The target is 7,8-dihydroneopterin aldolase from Cyanophyceae.

Target sequence: MTSTTPDLDAIEISGIRCYGYTGYFPEEQVLGQWFEVDLTIWMDLSVTGSDDQLENTLNYADVVERVTNLLETSRFKTIEKLNAVVIEAVLAFDPVQKVHSRLVKVSPPIPRFEGSIAIAMTRTKGGPA

Starting minibinder: MEDMTNEELFDALEKMSIEELKKLVKEAHKAAIANAGTERGEKAYRLHQYAFRWLVAKRLEAR

Predicted complex (target, then binder):
């Protein structure tokens, strides 16, 4: 087996709930709507697991705060753009190597549909152009 | 306490005007924030979700 499959450890952050104003329609842009974000963040956790030192791991409270601020303050037309910005912000944390972000539009304009629609995107830091 | 079924809620939302739905969305958002972390807050969160779906759907039909 080649070494092309990454064996990175991951931190999972679920249930980030934010009220945001990204959307195409005026009601979305003026009234806002709820969004939910689930993150999977790949990084090397072996150092923290070995020396039990807090400074060697990702501060996930800071990640949640940064993503929350982005969701609440951004004004894009599409959730794809919003999710791309979320991913870039999380990739900017130094130890992070790969991010999967599932951004949920909890109120899709499908009135009797009781489910949700999510945009899921995955990016690796410094990946192919 | 008596709650509407989802079908009853959806029938009520379908009958609401765009202006009534805008008011409901604003009120549900405010209630969800004011009651965050409680059962009442979660109920307002869900009410906002459905009211907002109908509002945008009616916007699409009206264009």
């Amino acid at each position: 087996m080649t070494s092309t499959t990454p064996d990175l450890d991951a931190i999972e952050i679920s249930g980030i709930r934010c009220y945001g104003y990204t959307g195409y329609f005026p009601e979305e842009q003026v009234l806002g709507q709820w969004f939910e974000v689930d993150l999977t963040i790949w990084m090397d956790l072996s150092v923290t697991g070995s020396d039990d030192q807090l400074e060697n791991t990702l501060n996930y409270a800071d990640v949640v705060e940064r993503v929350t601020n982005l969701l609440e303050t951004s004004r894009f037309k599409t959730i794809e753009k919003l999710n791309a910005v979320v991913i870039e912000a999380v990739l900017a944390f130094d130890p992070v190597q790969k991010v999967h972000s599932r951004l949920v539009k909890v109120s899709p304009p499908i009135p009797r549909f009781e489910g949700s629609i999510a945009i899921a995107m995955t990016r690796t830091k410094g990946g192919p152009a | 306490m008596e709650d509407m079924t989802n079908e009853e809620l959806f029938d009520a939302l379908e009958k609401m005007s765009i202006e009534e739905l805008k008011k409901l969305v604003k009120e549900a958002h405010k209630a969800a924030i004011a009651n965050a972390g409680t059962e009442r807050g979660e109920k307002a969160y869900r009410l906002h979700q459905y009211a907002f779906r109908w509002l945008v759907a009616k916007r699409l039909e009206a264009r």

Every structure here is predicted, and every binding outcome is computed from those structures rather than measured.

## Variant 1: K26R and L60G

We begin with binder K26, which rests on target L31, and binder L60, which rests on target F25. Taken together, K26R and L60G appear to strongly disfavor predicted binding. No reliable complex emerges. Glycine may both remove a hydrophobic contact and loosen helix 3, but we cannot separate the two changes. The starting design remains our baseline.

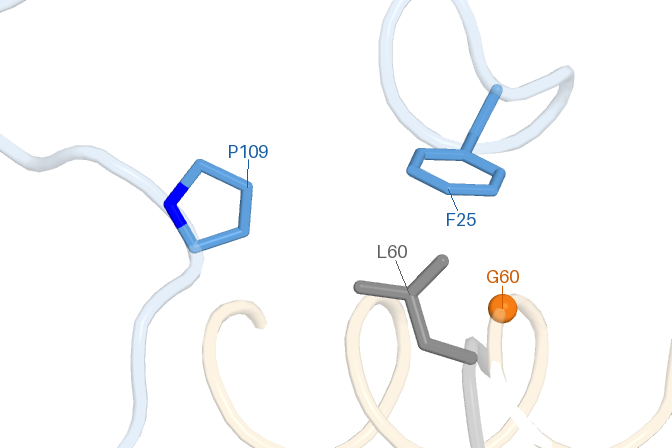
L60G is shown with the old side chain in gray, the new residue in orange, and target F25 and P109 in blue. Dashes in these pictures mark polar contacts in a single prediction; some don't hold up in repeat predictions, and the text doesn't count them.

## Variant 2: N6R and L60I

Now L60 becomes isoleucine, while N6 in helix 1, which hydrogen-bonds to target E114, becomes arginine. Predicted binding strength seems higher than for the baseline. R6 forms a salt bridge with E114, and I60 reaches target P109 as well as F25. Either could help, and we carry both forward.

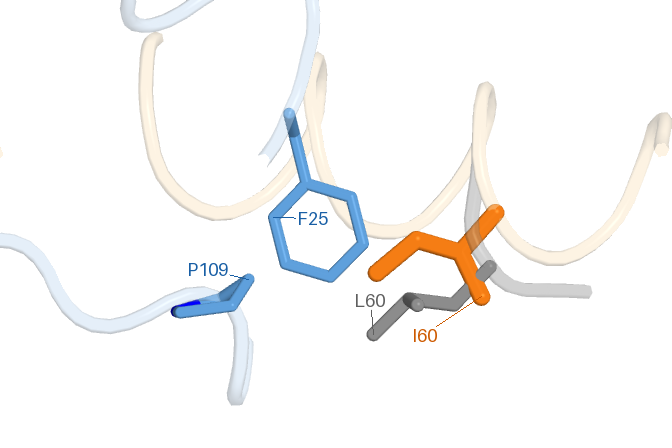
L60I is shown beside target F25 and P109.

## Variant 3: Q49A

Q49, in helix 3, lies against target V106. Trimming it to alanine gives a predicted affinity gain. The backbone hydrogen bond to target S107 survives, while the V106 contact goes, as does binder I33's contact with target W34. Lost contacts hardly explain a gain, but a small, helix-favoring residue may sit more comfortably here. A49 joins the baseline.

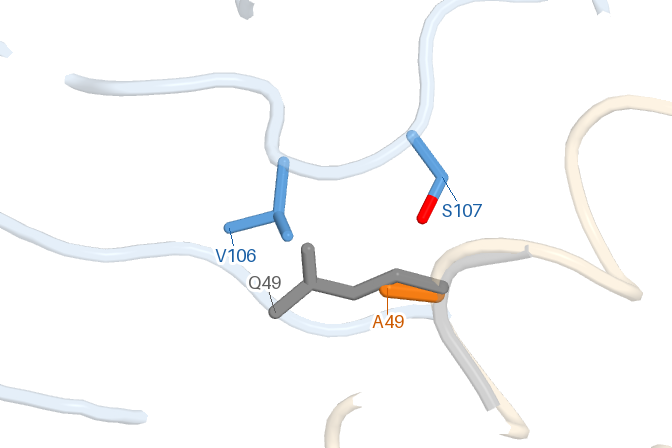
Q49A is shown with target V106 and S107.

## Variant 4: R6N

What if we restore asparagine at position 6, where arginine pairs with target E114? Following R6N, the binder is expected to hold about as tightly as the baseline. A hydrogen bond replaces the salt bridge. This suggests that the charge is dispensable and that L60I supplied most of variant 2's gain. We keep R6.

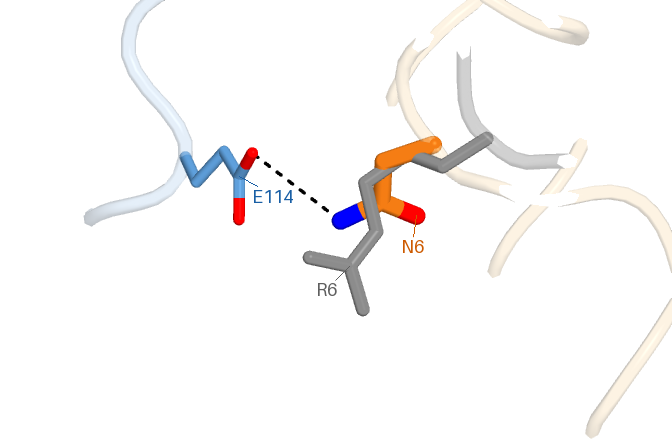
R6N is shown next to target E114.

## Variant 5: H29R and W54Y

H29, in helix 2, touches target Y19 and W34, while W54, in helix 3, covers target P111 and R112. Placed in the baseline, H29R and W54Y shift predicted binding unfavorably. R29 leaves W34 and hydrogen-bonds to target Y21. Y54 keeps P111 and hydrogen-bonds to the R112 backbone. The new bonds may not repay the lost packing, though either change could be responsible. We keep neither.

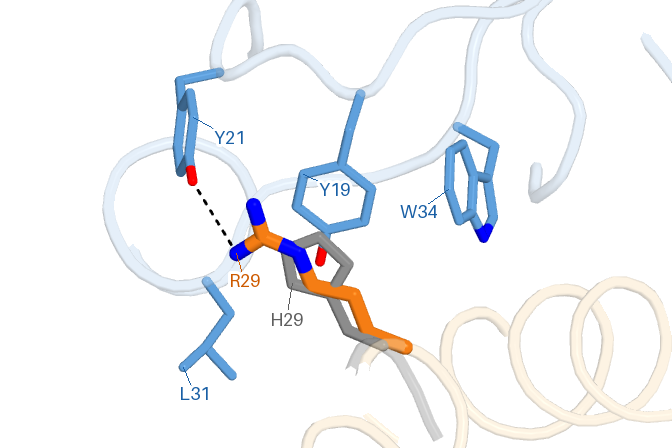
H29R is shown among target Y19, Y21, L31 and W34.

## Variant 6: R53Y

R53 reaches from helix 3 into a target loop, hydrogen-bonding to the backbone of V106, F113 and G115 and touching S107, P108 and E114. Taken on its own, R53Y appears to sharply disfavor predicted binding. The binder has no convincing placement, probably because a rigid ring cannot reproduce arginine's fan of hydrogen bonds. R53 stays.

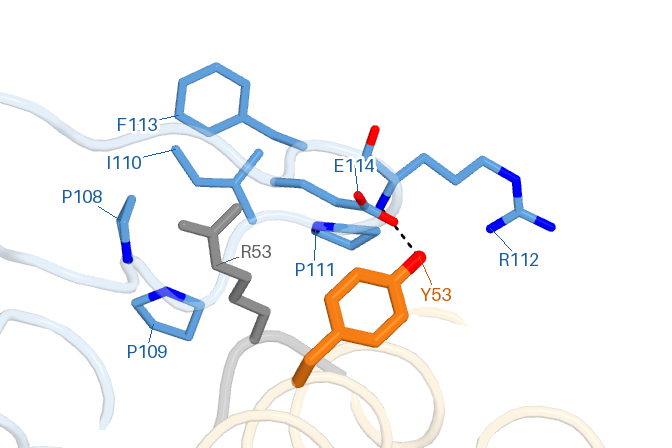
R53Y is shown against the target loop from P108 to E114.

## Variant 7: R53Q

Next, glutamine replaces that same loop-binding arginine. Modelled binding strength seems lower than for the baseline. Q53 still touches target S107 and P108 and bonds to the backbone of I110 and F113, but the bonds to V106 and G115 are gone. A shorter, neutral donor apparently does only part of the job, so we retain arginine.

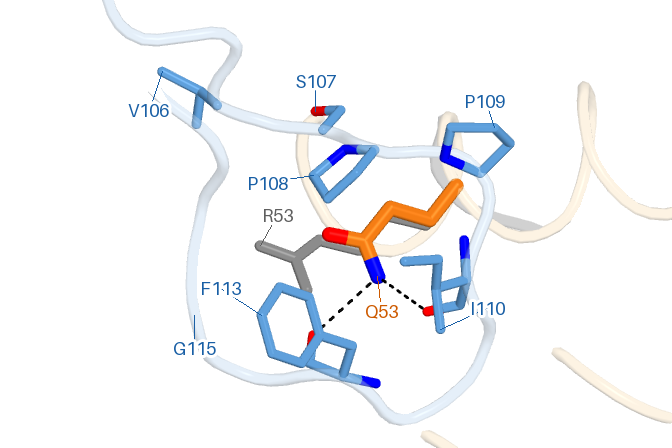
R53Q is shown with target V106 through I110, F113 and G115.

## Variant 8: A49I

We return to A49, which meets target S107 through a backbone hydrogen bond. The A49I variant gives a large predicted affinity loss, with no dependable bound structure. Space is probably tight here: flexible glutamine could adapt, whereas isoleucine branches right beside the backbone. Alanine stays.

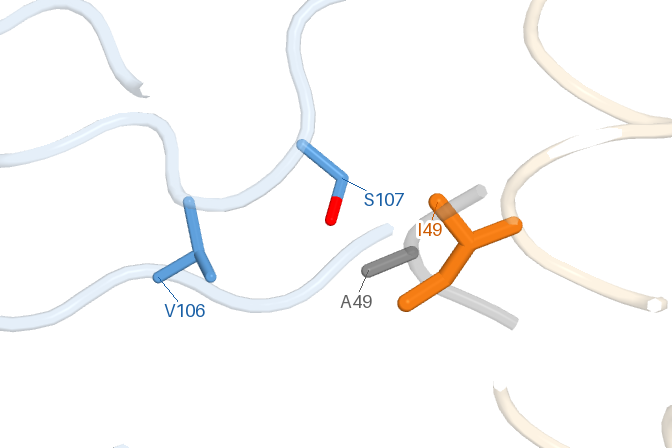
A49I is shown beside target V106 and S107.

## Variant 9: W54V

Here valine replaces the tryptophan lying over target P111 and R112. Following W54V, the binder is expected to hold less tightly. V54 makes no lasting target contact, and binder F10 also loses touch with R112. Reaching this loop likely takes a large side chain, and we keep W54.

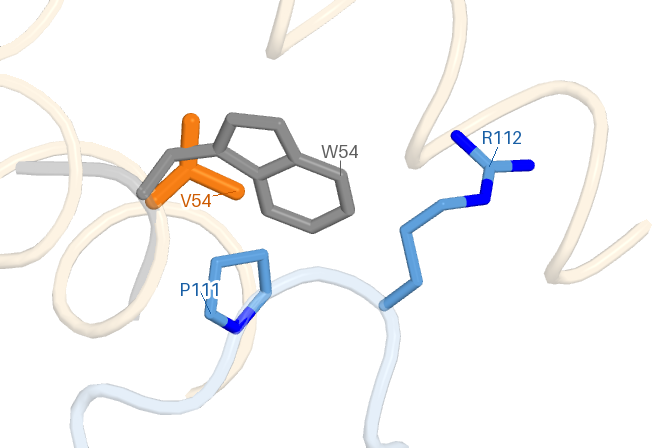
W54V is shown with target P111 and R112.

## Variant 10: H29N and Y50F

Binder H29 sits against target Y19 and W34, whereas Y50, in helix 3, only grazes target E114. Placed in the baseline, H29N and Y50F shift computed binding very unfavorably. N29 keeps Y19 but trades packing on W34 for a hydrogen bond, and F50 settles against E114.

Elsewhere, binder K22 and K26 leave target L31, and binder H48 loses its hydrogen bond to Y19. The binder may be seated differently, though we cannot say which change is responsible. Both are dropped.

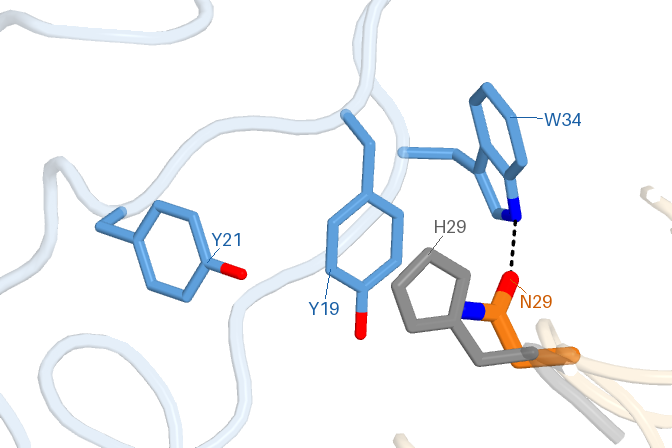
H29N is shown among target Y19, Y21 and W34.

## Variant 11: H48E

H48, in helix 3, hydrogen-bonds to target Y19 and nestles against Y19, Q33 and W34. By itself, H48E appears to heavily disfavor predicted binding. Glutamate hydrogen-bonds to Y19 and W34 but loses the packing, and helix 2 lets go of target L31. This aromatic patch probably suits a ring better than a carboxylate, which is costly to pull out of water. H48 stays.

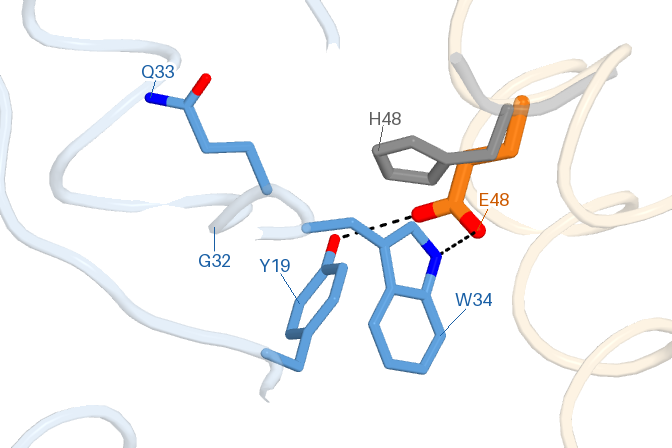
H48E is shown with target Y19, G32, Q33 and W34.

## Variant 12: F52L

One helical turn along, F52 spans target E27, E28, G32, Q33 and S107. Predicted binding strength for F52L seems about level with the baseline. Leucine retains only Q33 and S107, suggesting that a smaller hydrophobic group covers the part that matters. With no clear gain, we keep F52.

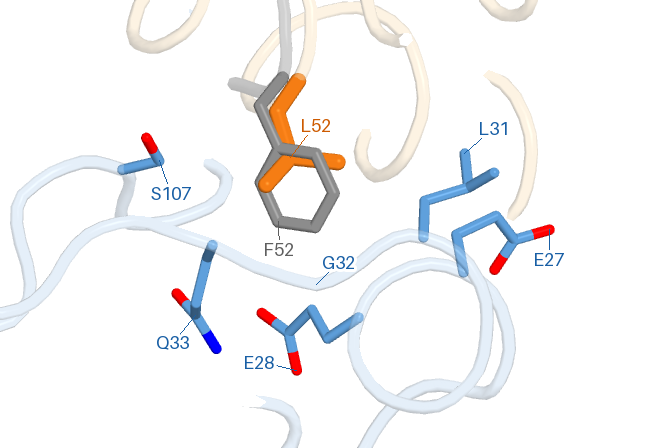
F52L is shown amid target E27, E28, L31, G32, Q33 and S107.

## Variant 13: R59Y

Near the end of helix 3, R59 forms a salt bridge with target E27. R59Y gives roughly equal predicted affinity. Tyrosine still leans on E27, and binder R63 picks up the salt bridge, which may compensate. The baseline is unchanged.

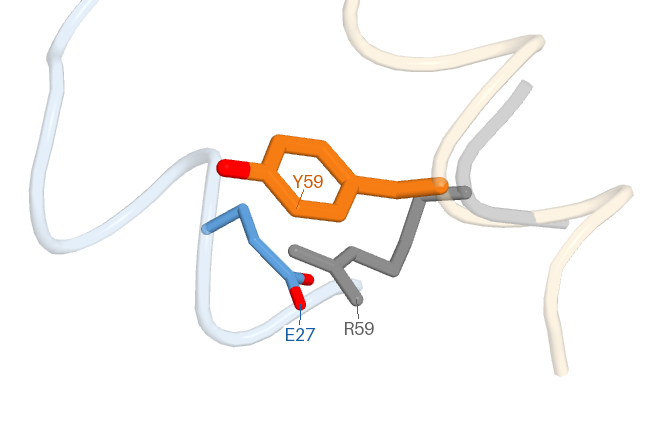
R59Y is shown next to target E27.

## Variant 14: F10L and H29F

F10, in helix 1, touches target R112 and E114, and H29 again faces target Y19 and W34. Following F10L and H29F, the binder is expected to hold far less tightly. There is no trustworthy complex to inspect. Leucine may cover the loop poorly, or phenylalanine may lack histidine's compact, polar fit. Neither is carried forward.

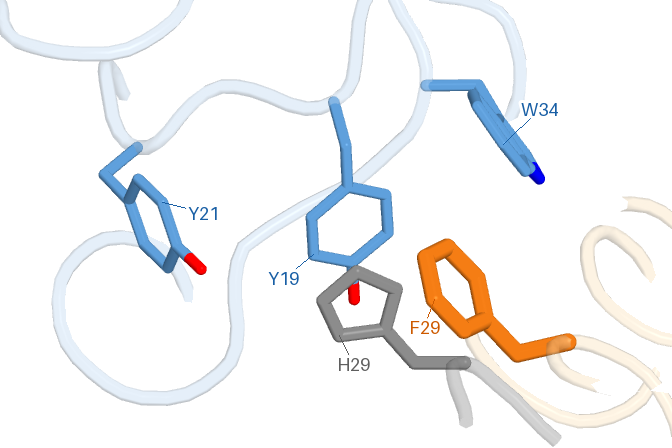
H29F is shown with target Y19, Y21 and W34.

## Variant 15: A49T and R53E

These changes involve A49, beside target S107, and R53, which grips the backbone of the same loop. Placed in the baseline, they shift predicted binding sharply for the worse. T49 keeps the S107 bond and touches target V106. E53 rests on S107 and P108 without any of arginine's hydrogen bonds.

Glutamate cannot donate to backbone carbonyls, which is a likely cause, although branched threonine may also crowd its site. We discard both.

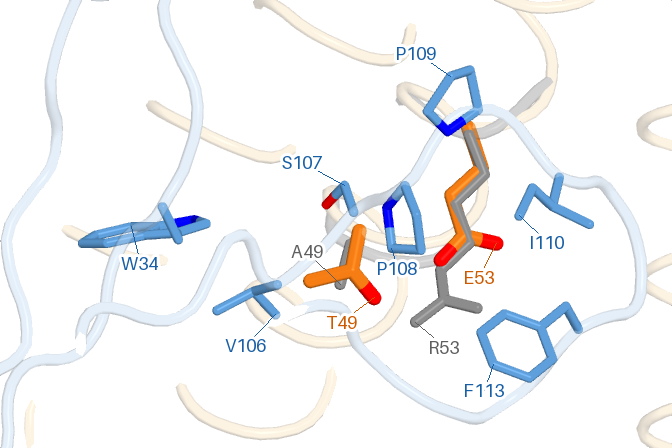
R53E and A49T are shown with target W34, V106 through I110, and F113.

## Variant 16: R6V

Valine now replaces the arginine paired with target E114. Taken on its own, R6V appears about neutral for predicted binding. V6 touches E114 without a salt bridge, again suggesting that this charge pair adds little. R6 remains.

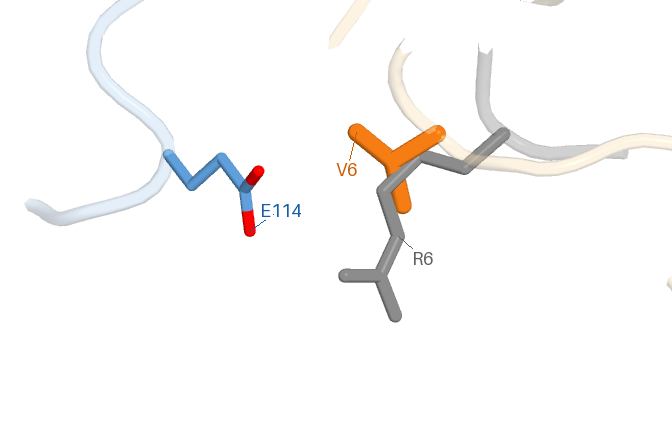
R6V is shown beside target E114.

## What the target wants

The best design is variant 3, carrying N6R, Q49A and L60I. Its interface is confidently modelled, and it is predicted to bind far better than the start.

Final sequence: MEDMTREELFDALEKMSIEELKKLVKEAHKAAIANAGTERGEKAYRLHAYAFRWLVAKRIEAR

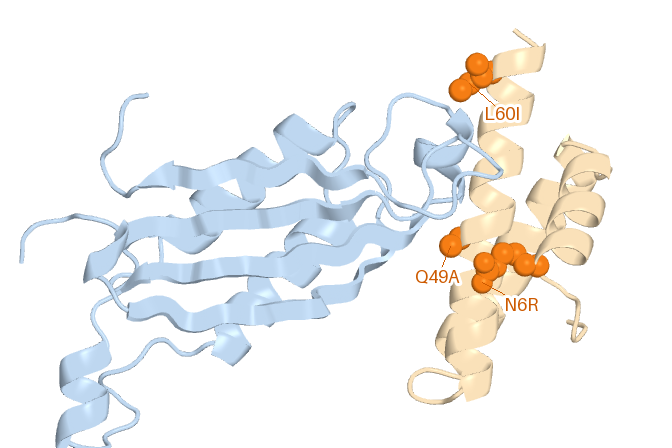
The final complex shows the target in pale blue and the binder in pale orange, with the changed side chains as orange spheres.

The predictions favor a binder whose helix 3 engages both the target's V106–G115 loop and its Y19/W34 aromatic patch. At the loop, they favor arginine at 53 to bond with the backbone, broad tryptophan at 54 and small alanine at 49. Isoleucine at 60 probably helps by bridging target F25 and P109. At the aromatic patch, they favor histidine at 48 and probably at 29, although 29 is never changed alone.

There is more freedom at binder positions 6 and 59, whose salt bridges appear replaceable, and at 52, which accepts leucine. The predictions argue against replacing R53, shrinking W54, putting branched bulk at 49, or giving up ring packing at the aromatic patch in exchange for hydrogen bonds.